Our target is a pyridoxamine 5'-phosphate oxidase N-terminal domain-containing protein from Actinomycetes.

Here is its sequence: MADDVEAPAPERPGSVGEHLLQDRYGTRERADRFYREQMLDSLTPRMAAFIAVQTQLVVATADPEGRPDVSVRFGEPGFVQMIDRHTLCWPELRGNGVMTTLGNLTTNPWAHLMFLDGDERIGLHVRGETRIVEAEQMAVEHPAVVAVPMSGRPPDRWVVLRLASSYVHCRKHFPRSDAPVEWGTDDVRAKGGDYFGARDTPSAWAPRPPRSRPAG

And here is the starting minibinder: MSKEEILKAFEKVIKKLRKLAKEKNSPSGEFIAEAAEFTKNKKSYNLRQILVILRSLKNFLEEILKS

The predicted pose of the binder on its target:
Amino acid sequence: MADDVEAPAPERPGSVGEHLLQDRYGTRERADRFYREQMLDSLTPRMAAFIAVQTQLVVATADPEGRPDVSVRFGEPGFVQMIDRHTLCWPELRGNGVMTTLGNLTTNPWAHLMFLDGDERIGLHVRGETRIVEAEQMAVEHPAVVAVPMSGRPPDRWVVLRLASSYVHCRKHFPRSDAPVEWGTDDVRAKGGDYFGARDTPSAWAPRPPRSRPAG
Amino acid sequence: MSKEEILKAFEKVIKKLRKLAKEKNSPSGEFIAEAAEFTKNKKSYNLRQILVILRSLKNFLEEILKS
């Protein structure tokens, strides 16, 4: 009943489909390491710092039948704002009136966000459930967000995302066909490895130590 | 305004925010102050990026002071 929902075992992040492929192709241990070390249910301070300076945001949404849409939002640095380590928001501007992204979110609240930094060759995935909040209500709920000045006309509404997962999109997933190595003399560590500090953050998914369960 | 002057203002705001967030038991304020510290120390950020973050920190500080 409801008690089983409180069990701390969303066993593994990821879809059933990706798990099937991990088993088929023998990558389960590598995937589990990534889930454990890099996939969090909150933002690290480094993730927040990264988001705070982005000027674009790729937003993936889907209708109720799962048909996807991908859109890009542009803004001044800081247009995507963190409310806390589990919650971020961005303004929705008028656009052409079609409102594909907002329409999808009205009937399917899940969004996947992607931030990319071409200079650092790194990105950040953020996925979660959203609410569409009209500007008047946003000023009541989060006055500090609305108080940040942005050029142009004020947004009519905001999307507020509650984080389900965040994870790095790092250069290890790209060919090592290299940009010239002079981009940072000795700063290879700062550009690689655990860019967002996810390993230093308690894992959102960690299997409980195995309890040798009796057969039963 | 020079980058050094902005960074000095940034440091002052971060220190005040961190202190106040701790005094008021505000995990959100402490999280934001730590994020700002990483932003301040990142040499590849330009002045405009730093100023945006400083504005956000000042607004967050005002919000904490009201609570």
């Amino acid at each position: 009943m409801a008690d089983d929902v409180e069990a701390p075992a969303p066993e593994r992040p990821g879809s059933v489909g990706e798990h099937l492929l991990q088993d088929r192709y023998g990558t389960r241990e590598r995937a589990d390491r990534f889930y454990r070390e890099q996939m969090l249910d909150s933002l690290t301070p480094r993730m927040a710092a990264f988001i705070a300076v982005q000027t674009q945001l790729v937003v993936a949404t889907a209708d109720p039948e799962g048909r996807p849409d991908v859109s890009v939002r542009f803004g001044e640095p800081g247009f995507v704002q963190m409310i806390d380590r589990h919650t971020l928001c961005w303004p929705e501007l008028r656009g052409n009136g079609v409102m594909t992204t907002l329409g999808n979110l009205t009937t399917n609240p899940w969004a996947h966000l992607m931030f990319l930094d071409g200079d650092e060759r790194i990105g950040l995935h953020v996925r979660g459930e959203t609410r569409i909040v009209e500007a008047e209500q946003m000023a009541v709920e989060h006055p500090a967000v609305v108080a940040v000045p942005m050029s142009g006309r004020p947004p009519d509404r905001w999307v507020v995302l509650r984080l389900a997962s965040s994870y790095v999109h790092c250069r290890k997933h790209f060919p090592r066909s290299d940009a010239p190595v002079e981009w940072g003399t000795d700063d290879v560590r700062a550009k690689g490895g655990d860019y967002f500090g996810a390993r230093d953050t308690p894992s959102a998914w960690a299997p409980r130590p195995p309890r040798s369960r009796p057969a039963g | 305004m020079s980058k050094e002057e902005i960074l000095k203002a940034f440091e002052k705001v971060i220190k005040k925010l961190r202190k106040l967030a701790k005094e008021k038991n505000s995990p959100s304020g402490e999280f934001i102050a730590e994020a700002a510290e990483f932003t301040k120390n990142k040499k590849s950020y330009n002045l405009r990026q730093i100023l945006v973050i400083l504005r956000s920190l000042k607004n967050f500080l005002e919000e904490i002071l009201k609570s």

Every structure and outcome you will meet is a computational prediction, and none comes from an assay.

## Positions 38 and 53

We begin with F38Y in the binder's second helix and I53V in its third, and the modelled interface improves greatly. Tyrosine keeps phenylalanine's place against target R46 and A49, adding a hydroxyl that may suit the arginine's polar surroundings. The shorter side chain at 53 trades target V53 for A49, perhaps letting the helix sit more comfortably. Either could be responsible. This variant becomes our template, the best design so far and the base for further mutations.

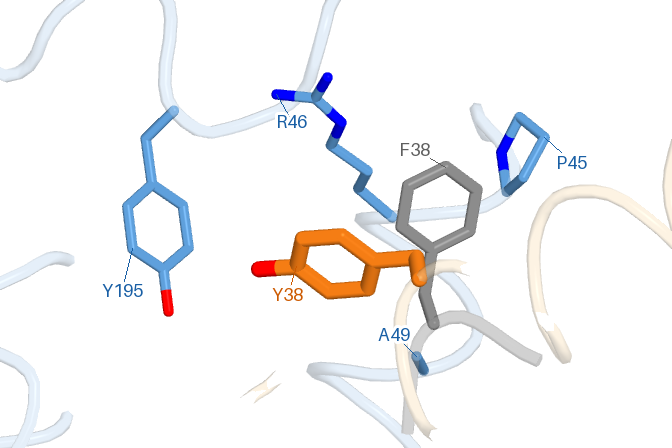
F38Y near target P45, R46, A49 and Y195, with the old side chain gray, the new one orange and target residues blue, as in all close-ups. Dashes in these pictures mark polar contacts in a single prediction; the description keeps to bonds found in a majority of the models.

## Positions 52 and 55

Next come V52T and R55L in helix 3, a pair predicted to be harmless but no better. Threonine, shaped much like valine, still meets target P77. Leucine gives up the arginine's glancing contacts, while new ones appear elsewhere, including a hydrogen bond from binder N59 to the backbone of target M82. Gains and losses may cancel, and we keep the template.

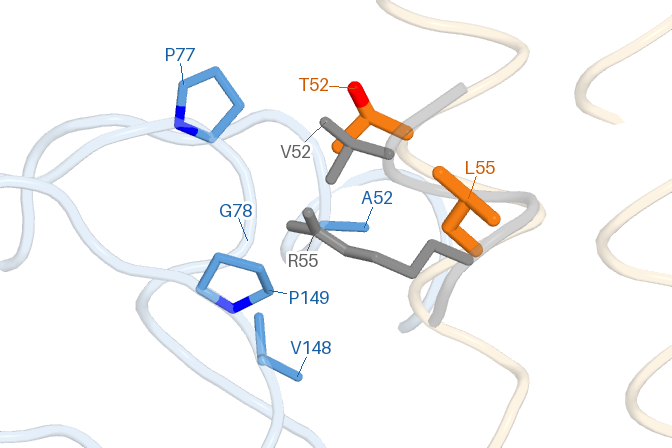
V52T and R55L beside target A52, P77, G78, V148 and P149.

## Positions 48 and 56

With R48F and S56L, also in helix 3, the binder is predicted to bind more weakly. Phenylalanine reaches target P77, where arginine had no stable partner, but leucine loses serine's light touch on target A52. Position 56 may have little use for bulk. We keep neither mutation.

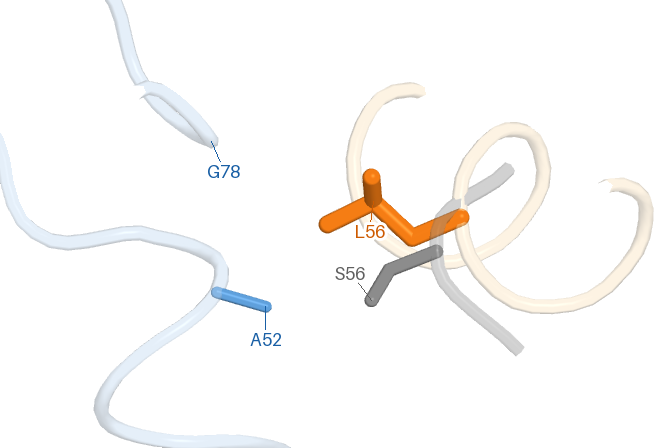
S56L with target A52 and G78.

## Positions 31 and 53

Now take F31I in helix 2 and V53L in helix 3. The modelled interface deteriorates sharply. In the template, binder F31 lies across target L43, T44, P45, A48, M82 and R85, and binder V53 rests on target A49. The variant cannot be placed reliably, so we have no new contacts to read. Both mutations preserve hydrophobicity, which suggests a problem of shape.

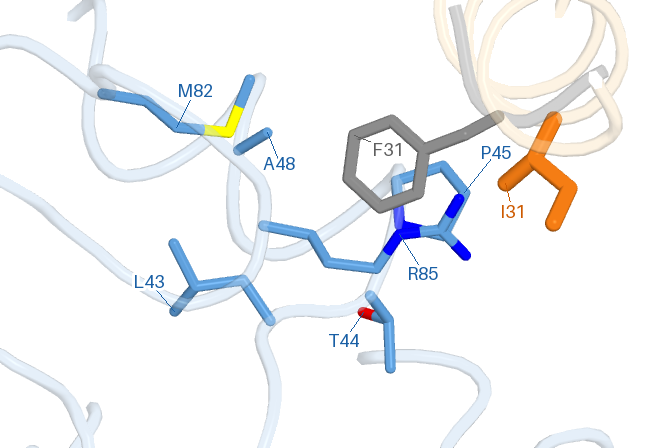
F31I, overlaid on the template's pose, among target L43, T44, P45, A48, M82 and R85.

## Positions 52 and 59

What about V52I and N59D in helix 3? This variant is far inferior by the score. Isoleucine still touches target P77, and aspartate loses only faint contacts with target A144 and V148. Extra bulk or a poorly accommodated negative charge could matter, but the contacts do not explain so large a drop.

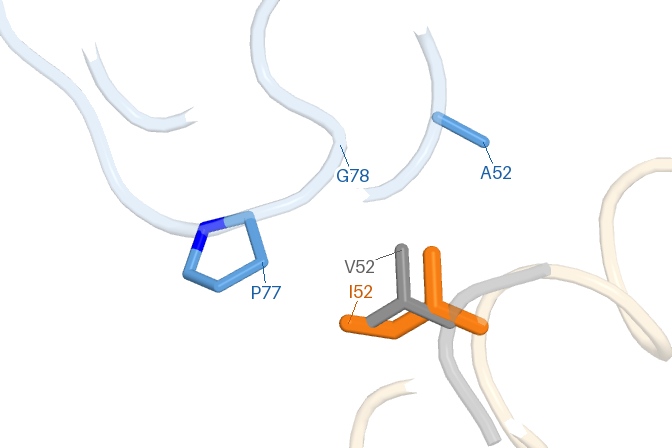
V52I next to target A52, P77 and G78.

## Positions 52 and 53

Pairing V52A with its neighbour V53I is expected to hurt. Alanine stays against target P77 but offers the proline ring less surface. The restored isoleucine leaves target A49 for target A52 and V53. That fits a preference for valine at binder position 53, although the alanine may share the blame. Both valines stay.

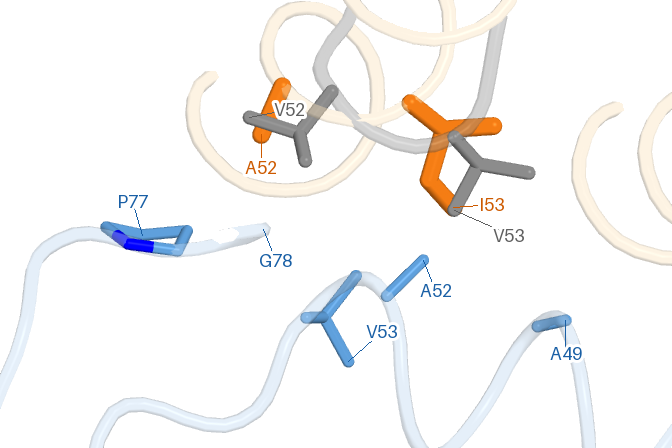
Binder mutations V53I and V52A with target A49, A52, V53, P77 and G78.

## Positions 28 and 46

Here we put S28D in helix 2 and N46Y in the loop that follows, and predicted binding becomes much weaker. In the template, binder S28 hydrogen-bonds to target R85, while N46 has no lasting contact. You might expect aspartate to pair with that arginine, but the variant has no dependable binding position. A nearby opposite charge is no guarantee, though the loop mutation could equally be the cause.

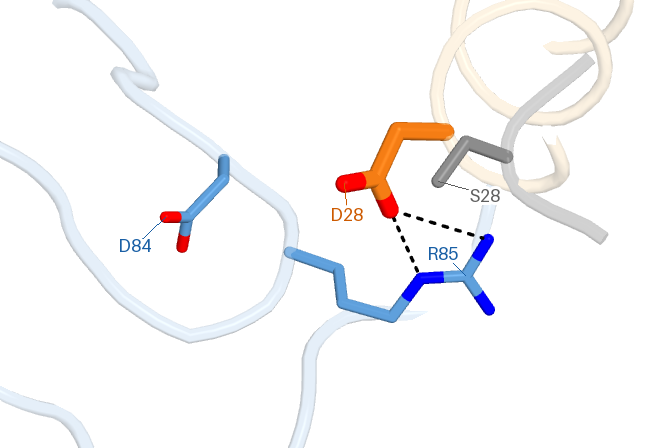
S28D near target D84 and R85.

## Positions 31 and 38

F31A and Y38D remove two aromatic rings from helix 2, and the variant is predicted to bind more tightly. It adopts a different pose. Of the broad target patch that F31 covered, alanine retains only P45. Aspartate replaces tyrosine's packing against target R46 and A49 with a salt bridge to R46.

Shedding bulk plausibly lets the binder reseat itself: in the new pose, its F60, on helix 3, covers much of the patch F31 has left. This is our new template.

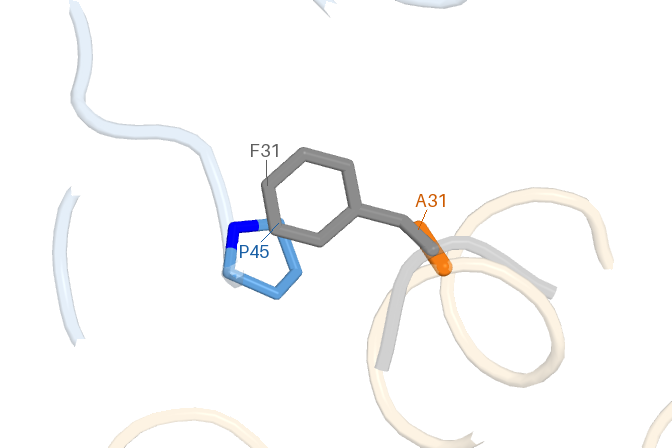
F31A beside target P45, with the previous binder overlaid on the new pose.

## Positions 35 and 38

On that template, A35G and D38E in helix 2 are predicted to be very harmful. Binder A35 had rested against target P45 and R46, with D38 bridging to the same arginine. Now no trustworthy pose emerges. Glycine removes a methyl group and tends to loosen helices, while glutamate carries its charge farther out. Either might unsettle this region.

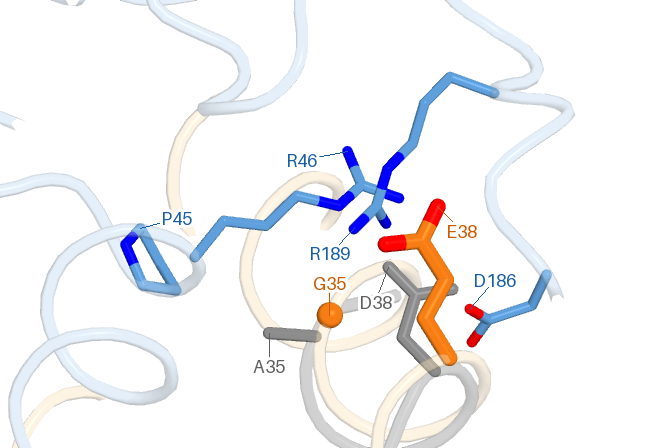
D38E and A35G, overlaid on the template's pose, near target P45, R46, D186 and R189.

## Positions 32 and 55

With I32L in helix 2 and R55F in helix 3, the modelled interface deteriorates markedly. Leucine keeps the contact with target P45. Phenylalanine lies against target V148 and P149, but cannot reproduce arginine's hydrogen bond to the backbone of target A144.

The pose shifts, and binder R48 loses its contact with target E76 and its hydrogen bond to the P77 backbone. Fresh packing by binder Y45 and F60 apparently does not compensate.

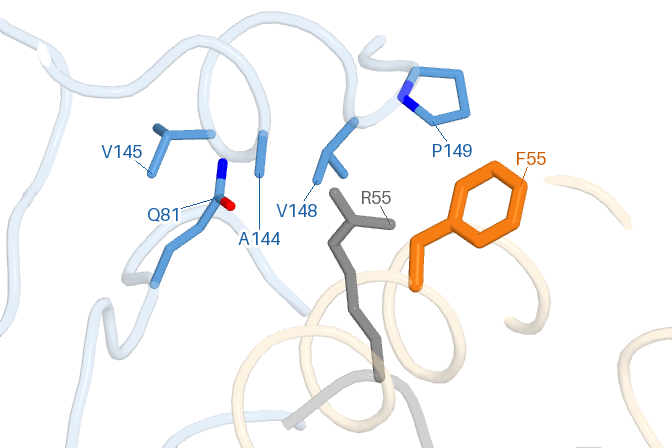
R55F among target Q81, A144, V145, V148 and P149.

## Positions 38 and 44

Combining D38S in helix 2 with S44L in the loop is expected to hurt badly. Serine still hydrogen-bonds to target R46, but the salt bridge is gone. Leucine only grazes target V53, from a position that had no stable contact. Binder T39 and K42 gain packing, while A31, Y45 and R48 lose some. The cost may lie in the missing charge or in this rearrangement.

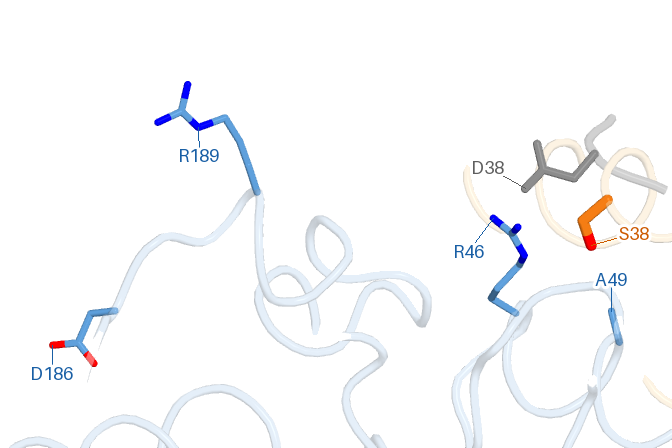
D38S with target R46, A49, D186 and R189.

## Positions 34 and 56

The next variant carries E34Q in helix 2 and S56W in helix 3, and is predicted to bind far more weakly. Neutral glutamine reduces a salt bridge with target R46 to a passing touch. Tryptophan presses against target A48 and M82, which serine only brushed. Meanwhile, binder R55 and N59 lose their hydrogen bonds to the target backbone at A144 and M82, respectively. Perhaps the large ring props the helix away.

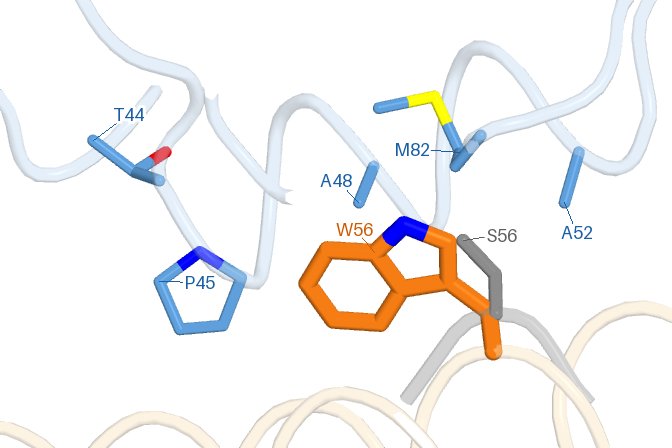
S56W amid target T44, P45, A48, A52 and M82.

## Positions 53 and 60

V53I returns, this time with F60L in the same helix, and the result is greatly inferior by the score. In the template, binder V53 meets target A49, and F60 spans target L43, T44, P45, M82 and R85. The variant's placement is too uncertain to interpret. Leucine may be unable to cover that patch as a flat ring does, but isoleucine at 53 is also a suspect.

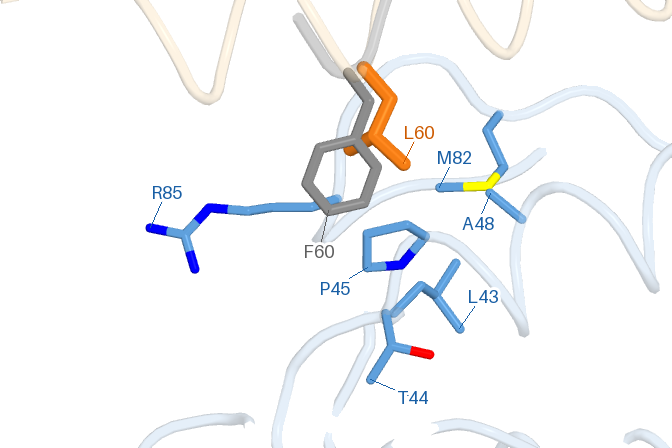
F60L with target L43, T44, P45, A48, M82 and R85.

## Positions 35 and 63

Now consider A35M in helix 2 and E63Q in helix 3. Together they are predicted to be helpful. Methionine keeps alanine's partners, target P45 and R46, and offers them a longer, flexible nonpolar chain. Glutamine gives up a salt bridge with target R85, but keeps the hydrogen bond to its backbone and touches target D84 without bringing a like charge.

Better packing or relief from repulsion could explain the gain, which comes even though binder A31 leaves target P45 and D38 loses its salt bridge. Both mutations join the template.

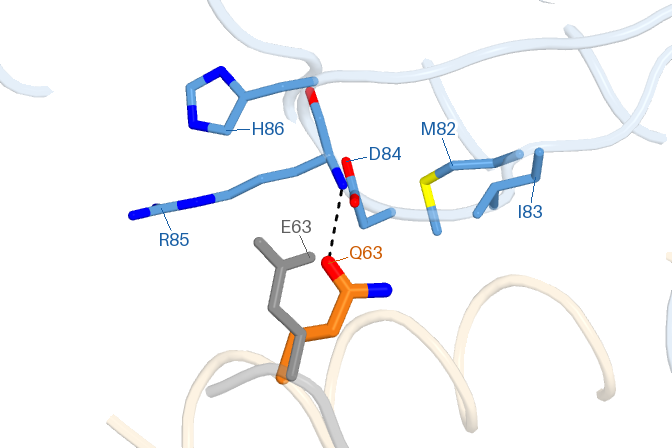
E63Q beside target M82, I83, D84, R85 and H86.

## Positions 49 and 59

After Q49M and N59S in helix 3, the modelled interface deteriorates severely. Binder Q49 had lain against target V53 and P77, while N59 just skimmed target M82. The variant finds no convincing position on the target. Both mutations remove an amide, but those modest contacts leave the size of the loss unexplained.

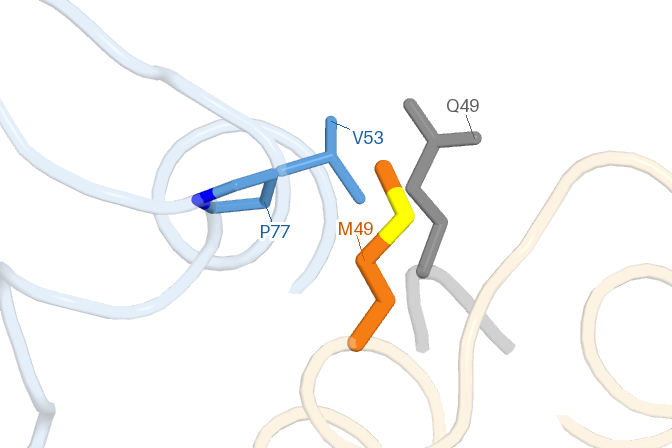
Q49M near target V53 and P77.

## Positions 45 and 55

Y45D in the loop and R55H in helix 3 are predicted to be strongly harmful. In the template, binder Y45 leans on target V53, and R55 touches target V148 while hydrogen-bonding to the A144 backbone. With no reliable pose for the variant, we can only infer that aspartate is a poor partner for valine, or that histidine lacks arginine's reach.

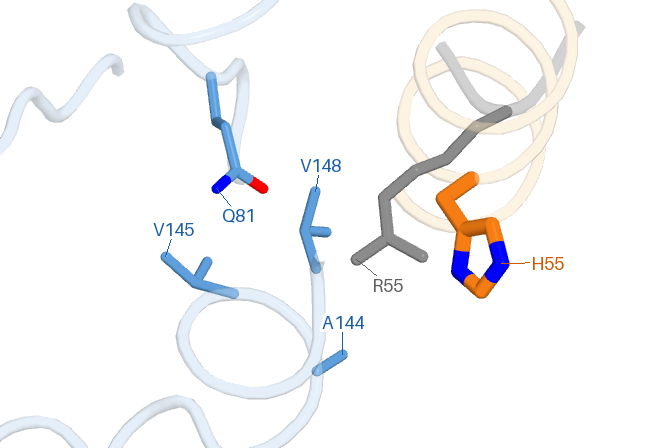
R55H with target Q81, A144, V145 and V148.

## Positions 34 and 38

With E34D and D38Y in helix 2, the binder is predicted to bind much more weakly. Neither position has a persistent contact in the template. Aspartate now meets target P45, and tyrosine returns to target R46 and A49, but the pose shifts and binder R48 loses its packing against target P77. A tyrosine that suited the earlier pose may not suit this one. We keep the template.

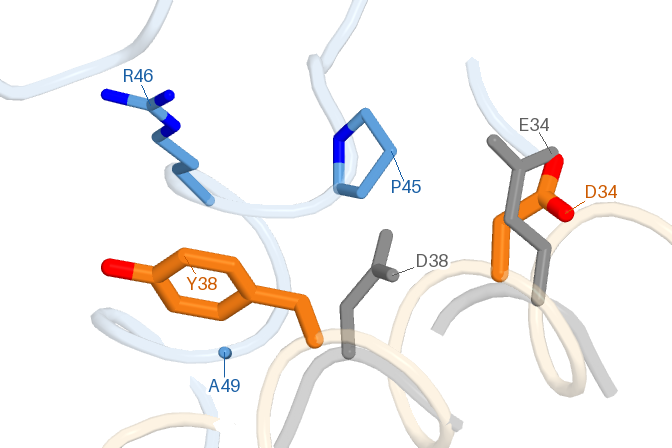
D38Y and E34D near target P45, R46 and A49, with the previous binder overlaid on the new pose.

## What the predictions favor

Our best design is the variant that added A35M and E63Q. Relative to the start it carries F31A, A35M, F38D, I53V and E63Q. It is far superior by the score, and its interface is predicted with confidence.

Its sequence is: MSKEEILKAFEKVIKKLRKLAKEKNSPSGEAIAEMAEDTKNKKSYNLRQILVVLRSLKNFLEQILKS

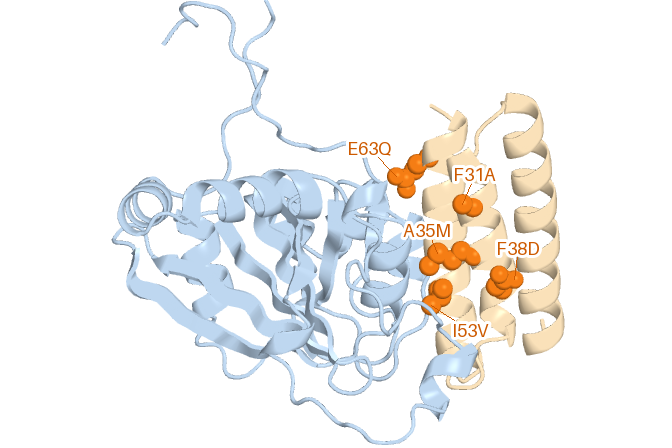
The whole final complex, with the target pale blue, the binder pale orange and side chains that differ from the start as orange spheres.

So what does this target want? The mutations came in pairs, so preferences at single positions remain inferences. The predictions favor a nonpolar centre, supplied mostly by helix 3. The binder's aromatic F60 covers the target patch around L43, P45, A48 and M82, while its I32, M35 and L57 gather around target P45. Compact valines suit binder positions 52 and 53, facing target P77 and A49, respectively. Binder Y45 and Q49 cover target V53.

Around that centre, the predictions favor well-placed polar groups: long arginines at binder positions 48 and 55 to hydrogen-bond with the target backbone, K42 to pair with target E120, and a neutral amide at 63 beside target D84.

In this pose, they favor keeping the small A31 together with E34 and D38, although none holds a steady contact in the final model. They argue against glycine at 35, bulky residues at 56, anything larger than valine at 53, and replacing the ring at 60. Above all, they caution against adding a local contact at the expense of those that already seat the helices.